# Designing a Minibinder Against an XRE-Family Transcriptional Regulator

The target is a transcriptional regulator of the XRE family, from Bacteria.

Target sequence: MTKTSTTFGHYIATMRAQQGLTQRALAARIHHENGHPISPQYLHDIEYDRRMPSSDHLLRQFAKALKLDTDYLYYLVGRLPEDICRLSLTELEVSKGMKALRNAKKHGKRR

Starting binder: MSLEDLSPSERILAEFREKLKRYVLNAPEDKTLDEIYDEVLNNPEITEYFRIAYNSGDEELYDRLDELKEEVFEERRRR

Folding the sequences together gives this model.
Amino acid sequence: MTKTSTTFGHYIATMRAQQGLTQRALAARIHHENGHPISPQYLHDIEYDRRMPSSDHLLRQFAKALKLDTDYLYYLVGRLPEDICRLSLTELEVSKGMKALRNAKKHGKRR
Amino acid sequence: MSLEDLSPSERILAEFREKLKRYVLNAPEDKTLDEIYDEVLNNPEITEYFRIAYNSGDEELYDRLDELKEEVFEERRRR
Repeated sequence: MTKTSTTFGHYIATMRAQQGLTQRALAARIHHENGHPISPQYLHDIEYDRRMPSSDHLLRQFAKALKLDTDYLYYLVGRLPEDICRLSLTELEVSKGMKALRNAKKHGKRR
Repeated sequence: MSLEDLSPSERILAEFREKLKRYVLNAPEDKTLDEIYDEVLNNPEITEYFRIAYNSGDEELYDRLDELKEEVFEERRRR
């Protein structure tokens, strides 16, 4: 982990490389909603932070192909997961959830 | 045939095609297709065309560039 913040693209590139996959190999495993795989060029642009995945579908495809935590990918792109949005949480429930996330940086604190 | 008769997209595609052919078809015979593909993906002279298309919002141009790249690699594969 570098001292700079991890981006979605940098994280994908790192995880792909750790699994011994070329960009061509990974791109073949990630499909658009129409069923066609993304191009290696499209993946390259994502990994270099020139583009972001355009849809929740693509985020799930990345998580599946690389066996990554979908929640973490949503965090890296700055979005809430769809299933969280569907929970219809109250203001209090959201507040408690956000406090838990903020407290995650304080190791050993019980919540 | 004058470049001023080509649309901006047509000029970009023509320039890209010639540059891409130079890198791909002239690559040493002992390089695999995967090695050449990786070099092209990391070549700023080639990737700049995709950045231009993306930054202009021209998804059709982006797709056309991508199609041309696959065509040139197929041409090499058949050798």

Everything below is computed: a structure prediction model supplies both the contacts and the verdicts, and nothing has been measured in an assay.

## 1. F50I

What F50I does, basically, is reduce predicted binding. In the parent, here the starting design, Phe50 sits on the binder's helix 3 and packs on the target's Gln41. For Ile50 the model settles on no reliable placement, so its new contacts can't be read. Isoleucine is still greasy, but it is smaller and has no aromatic ring, which may leave Gln41 less well covered. Phe50 stays.

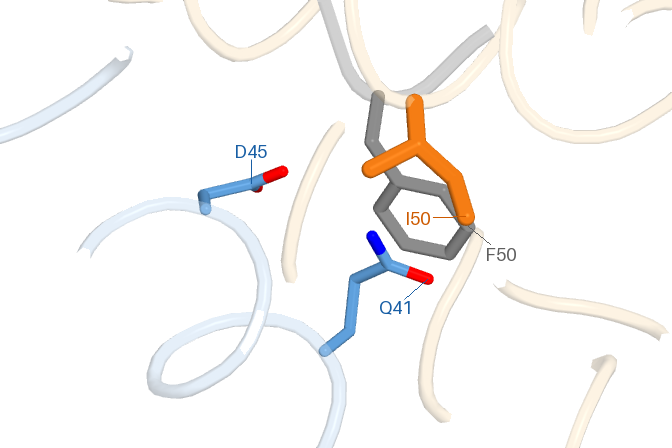
F50I, with the old side chain in gray, the new one in orange and the target's Gln41 and Asp45 in blue, laid onto the parent's pose. The close-ups each come from a single predicted structure, whose polar contacts are dashed; the text counts only contacts that most of the models share.

## 2. R51W

Looked at R51W next. Predicted call: reduces binding. Arg51, also on the binder's helix 3, sits close to the target's Arg50, two positive charges side by side. Tryptophan removes that clash of charge, but the variant has no dependable pose to show what replaces it. A likely reason for the result is that Trp51 is bulky and brings no negative charge to pair with Arg50. The parent is unchanged.

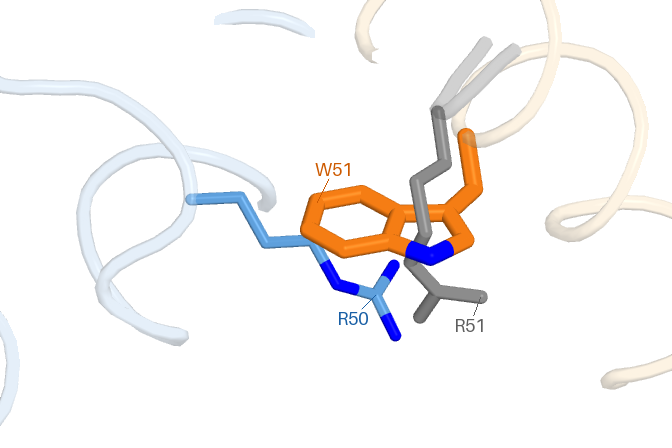
R51W, with the target's Arg50.

## 3. Y37W and R51D

Here Y37W and R51D are examined together. Predicted binding to the target is about the same with them as without. Tyr37, on the binder's helix 2, packs on the target's Arg24 and Pro40; Trp37 keeps both contacts, adds packing on Gln41 and hydrogen-bonds to Gln23. Asp51 turns the like-charge contact with Arg50 into a salt bridge. Elsewhere, though, the binder's Leu41 stops packing on Gln41 and Tyr54 stops packing on Arg51. Gains and losses may roughly cancel. Neither edit is carried forward.

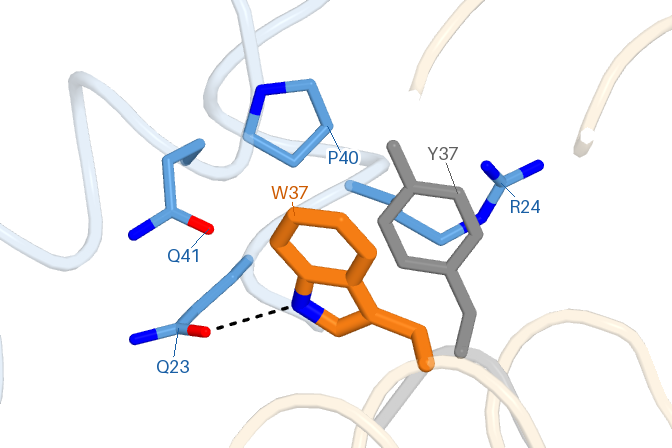
Y37W, with the target's Gln23, Arg24, Pro40 and Gln41.

## 4. Y37W

It seems that the Y37W variant, now without R51D, is predicted to bind the target less strongly than the parent. Tyr37 packs on the target's Arg24 and Pro40, but this time the model gives no trustworthy position for Trp37, so the contacts don't explain the drop. Set beside the previous variant, the result suggests that Asp51 was making up for a cost of the larger ring in this background. Tyr37 stays.

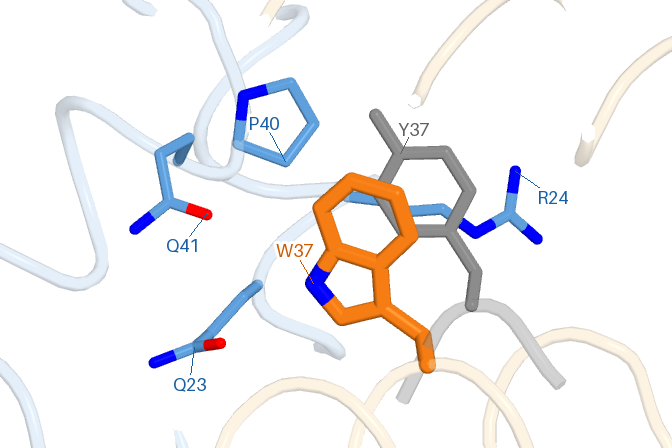
Y37W, with the target's Gln23, Arg24, Pro40 and Gln41.

## 5. Y37W, F50I and E70Q

Predicted affinity after Y37W, F50I and E70Q stands below that of the parent. Tyr37 and Phe50 give up known packing, on Arg24 and Pro40 and on Gln41 respectively, while Glu70, on the binder's helix 4, has no steady target contact to lose. None of the three new side chains is placed with confidence. The first two edits also lower predicted binding when made alone, so they may account for the result, but the share due to E70Q can't be separated. All three are dropped.

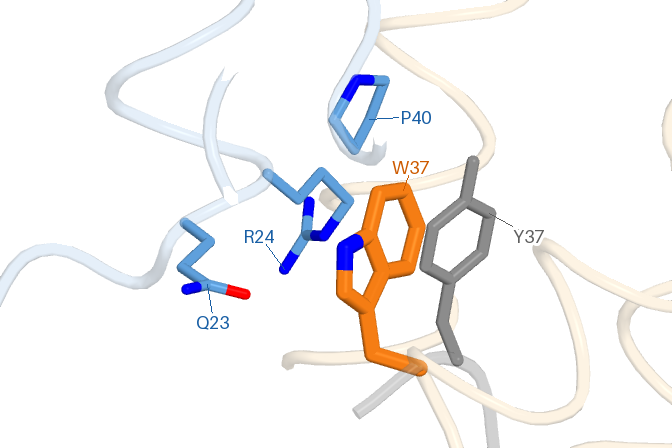
Y37W, with the target's Gln23, Arg24 and Pro40.

## 6. Y37R

What Y37R does, basically, is reduce predicted binding. Tyr37 lays an aromatic ring against the target's Arg24 and Pro40. Arg37 has no well-defined pose, but its charge is certain: it puts a positive side chain where the target already has one in Arg24. Repulsion between the two is a reasonable inference. The parent keeps Tyr37.

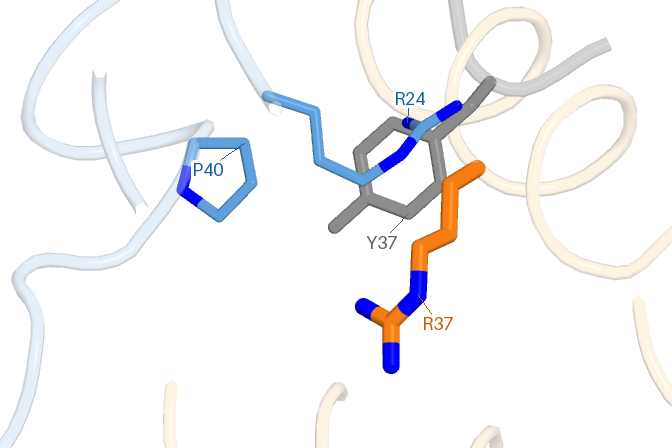
Y37R, with the target's Arg24 and Pro40.

## 7. T47G, F50Y and Y62F

Looked at T47G, F50Y and Y62F as a set. Predicted call: reduces binding. On the binder's helix 3, Thr47 makes only slight contact with the target's Gln41, and Phe50 packs on that same residue. On helix 4, Tyr62 hydrogen-bonds to Asp45. The new interface isn't resolved. Phenylalanine has no hydroxyl, so losing the bond to Asp45 may be part of the cost, though the three edits can't be told apart. None is kept.

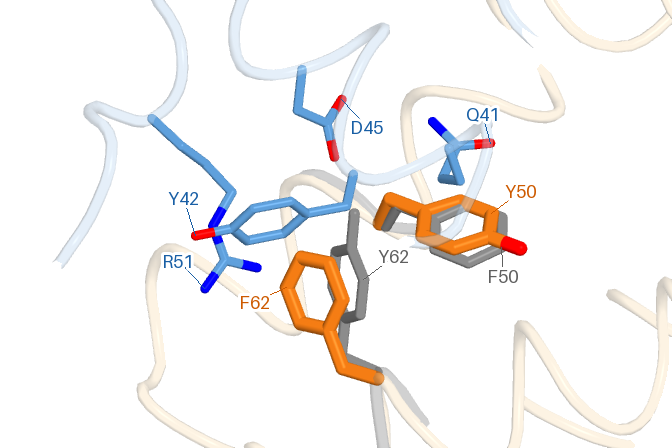
Y62F and F50Y, with the target's Gln41, Tyr42, Asp45 and Arg51, laid onto the parent's pose.

## 8. Y37W, F50I and Y54L

Here Y37W, F50I and Y54L are examined together. Predicted binding to the target is enhanced by the set. Trp37 packs on Arg24 and Pro40, as Tyr37 did, and now on Gln41 too. Ile50 still packs on Gln41, and Leu54, on the binder's helix 3, still packs on Arg50 and Arg51. Around them, the binder's Leu33 gains packing on Arg24, Asp34 on Thr22 and Tyr62 on Asp45, while Leu41 loses Gln41. The wider packing may explain the gain. Y37W and F50I each do worse alone in the starting design, so the benefit appears to depend on the combination. All three edits carry forward into a new parent.

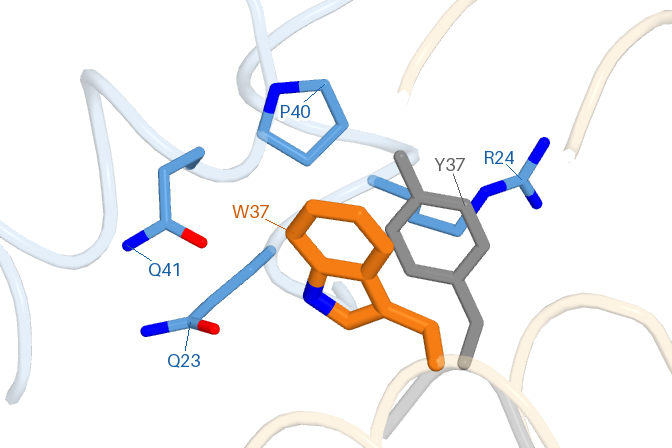
Y37W, with the target's Gln23, Arg24, Pro40 and Gln41.

## 9. D34F

It seems that the D34F variant is predicted to bind the target far less strongly than the parent. Asp34, on the binder's helix 2, forms a salt bridge with the target's Arg24 and packs on Thr22. Phe34 is left without a clear pose. Phenylalanine carries no charge, so it can't replace the salt bridge, and that is the likeliest source of the loss. Asp34 stays.

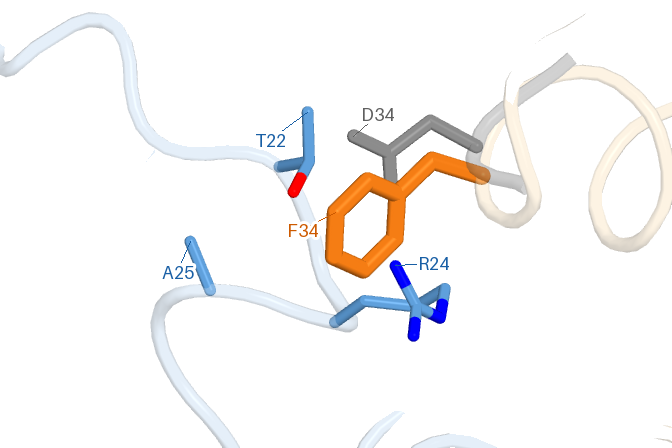
D34F, with the target's Thr22, Arg24 and Ala25, laid onto the parent's pose.

## 10. L41G and R51Q

Predicted affinity after L41G and R51Q stands far below that of the parent. Leu41, on the binder's helix 2, packs on the target's His44, and Arg51 sits near the like-charged Arg50. Neither replacement has a pose worth reading. Glycine has no side chain to pack with and tends to loosen a helix, which may be what hurts, but the edits came as a pair and neither can be blamed alone. Both are discarded.

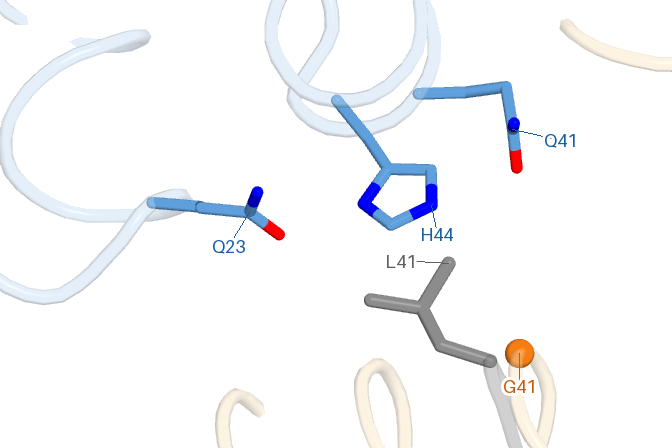
L41G, with the target's Gln23, Gln41 and His44, laid onto the parent's pose.

## 11. L33P and L54Y

What L33P and L54Y do, basically, is sharply reduce predicted binding. Leu33, on the binder's helix 2, packs on Arg24, and Leu54 packs on Arg50 and Arg51. The contacts of the new residues remain uncertain. Proline disrupts helices, so L33P may disturb the segment that also holds Asp34 and Trp37. How much L54Y adds is unknown. The parent keeps both leucines.

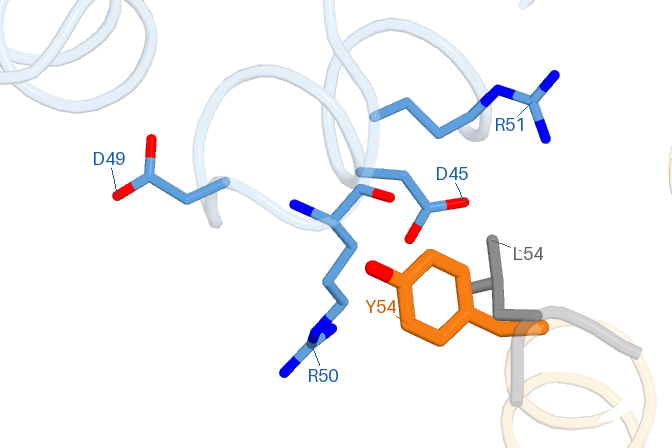
L54Y, with the target's Asp45, Asp49, Arg50 and Arg51, laid onto the parent's pose.

## 12. D30G, I50Y and E59F

Looked at D30G, I50Y and E59F together. Predicted call: reduces binding. Asp30, in a binder loop, has no steady target contact before or after. Tyr50 packs on Gln41 just as Ile50 did. On helix 4, Phe59 packs on Arg51 where Glu59 formed a salt bridge with it. The binder's Leu41 and Tyr62 pick up new contacts around Gln41 and His44, but Trp37 loses Gln41 and Leu54 loses Arg50. The missing charge pair at Arg51 is a plausible reason, though not an isolated one. The parent stands.

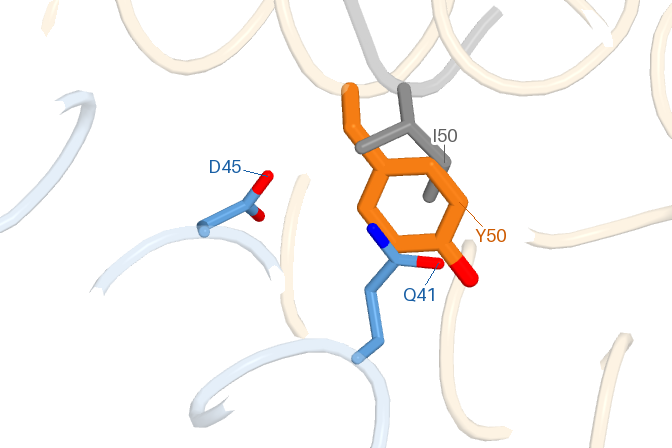
I50Y, with the target's Gln41 and Asp45.

## 13. L54K and E70A

Here L54K and E70A are examined. Predicted binding to the target is greatly diminished by the pair. Leu54 packs on Arg50 and Arg51, and Glu70, in this parent, packs on the target's Ser39. No firm placement emerges for Lys54 or Ala70. Lysine brings a positive charge up to two arginines, so repulsion is a fair inference, with the effect of E70A left open. Neither edit is kept.

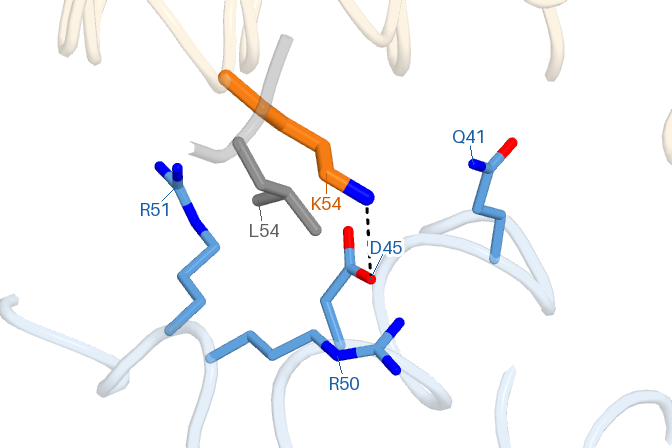
L54K, with the target's Gln41, Asp45, Arg50 and Arg51.

## 14. W37I

It seems that the W37I variant is predicted to bind the target far less strongly than the parent. Trp37 packs on Arg24, Pro40 and Gln41 at once. Ile37 isn't confidently placed, but it is much smaller and has no aromatic ring, so it probably can't cover all three. Trp37 stays.

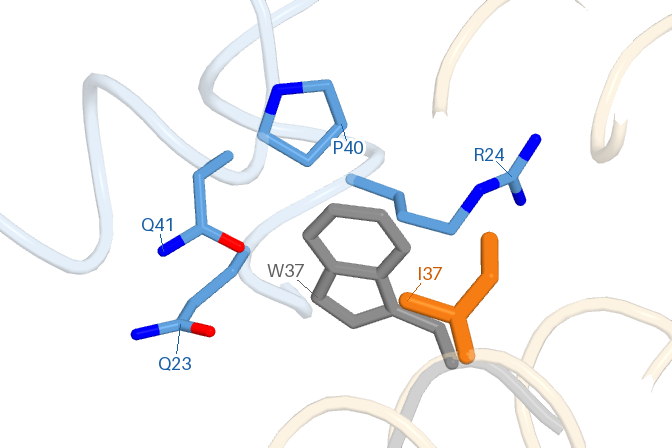
W37I, with the target's Gln23, Arg24, Pro40 and Gln41, laid onto the parent's pose.

## 15. R51D

Predicted affinity after R51D stands above that of the parent. Arg51 sits beside the target's Arg50 with the same charge; Asp51 forms a salt bridge with it instead. Swapping repulsion for attraction is the natural reading, and here the edit is tested alone. R51D joins the parent.

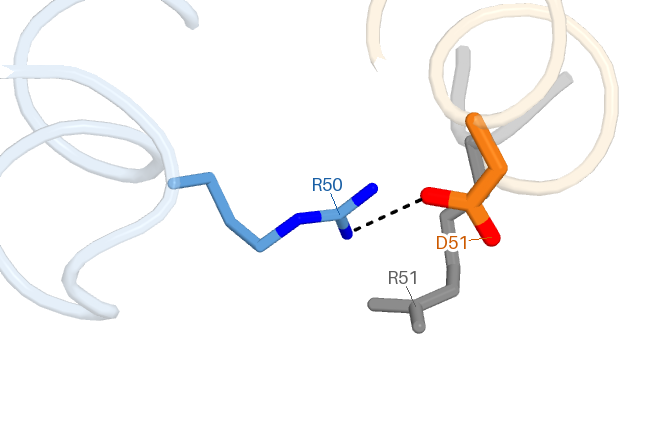
R51D, with the target's Arg50.

## 16. L41S and K69L

What L41S and K69L do, basically, is strongly boost predicted binding. Leu41 packs on Pro40, Gln41 and His44; Ser41 keeps only His44, adding a hydrogen bond to it from the binder's backbone. On helix 4, Lys69 trades its hydrogen bond to Gln41 for Leu69's packing on the same residue. Trp37 also gains a hydrogen bond to Gln23 and packing on His44. Perhaps the smaller Ser41 leaves more room for Trp37, but the pair isn't separated. Both edits carry forward.

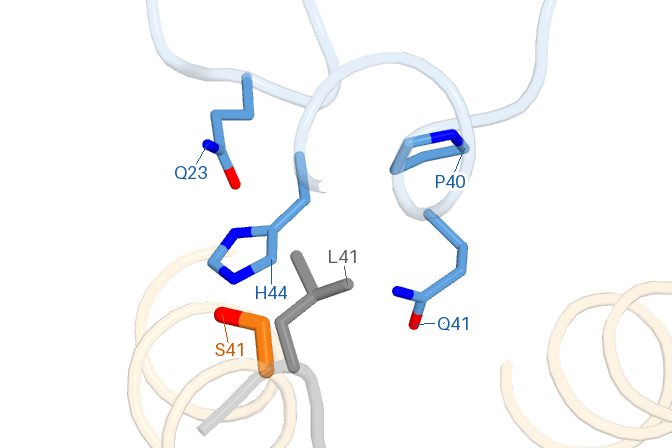
L41S, with the target's Gln23, Pro40, Gln41 and His44.

## The final design

The last variant is the overall best, predicted to bind far more strongly than the starting design. It carries Y37W, L41S, F50I, R51D, Y54L and K69L.

Final sequence: MSLEDLSPSERILAEFREKLKRYVLNAPEDKTLDEIWDEVSNNPEITEYIDIALNSGDEELYDRLDELLEEVFEERRRR

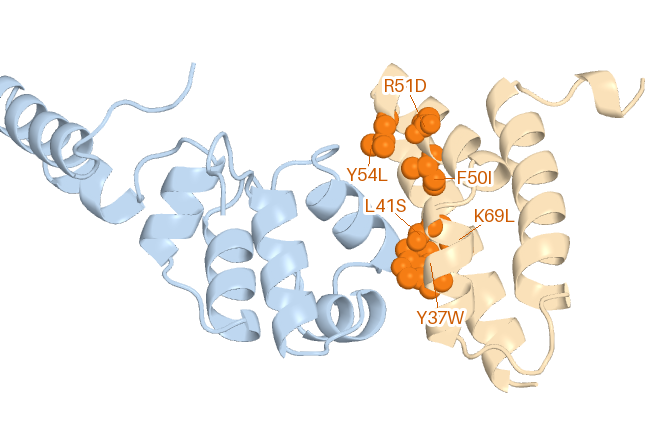
The whole final complex, with the target in pale blue, the binder in pale orange and the side chains that differ from the start as orange spheres.

## What this target wants from a binder

The predictions favor negative charge facing the target's arginines. Asp34 pairs with Arg24, Asp51 with Arg50 and Glu59 with Arg51. The case is strongest at 34 and 51, where single edits test it; E59F was only tried in company. Positive charge is best avoided here, as Y37R suggests and L54K hints.

Position 37 favors a broad aromatic side chain across Arg24, Pro40 and Gln41. Tryptophan serves in the final design, yet it did worse than tyrosine when swapped alone into the starting one, so its neighbors matter.

Positions 33, 50, 54 and 69 carry greasy packing in the final design: leucine at 33, 54 and 69, isoleucine at 50. Support for each is indirect, because Ile50 lost on its own and the others changed only alongside other edits. At 41, a small serine looks suitable and glycine doesn't, again with partners involved. Proline at 33 is a poor bet.

Finally, the predictions favor keeping the polar contacts of helix 4: Tyr62 with Asp45, and Asp66 with Ser39. Asp66 was never varied, and Y62F came only in a losing set, so both are sensible defaults and not proven needs.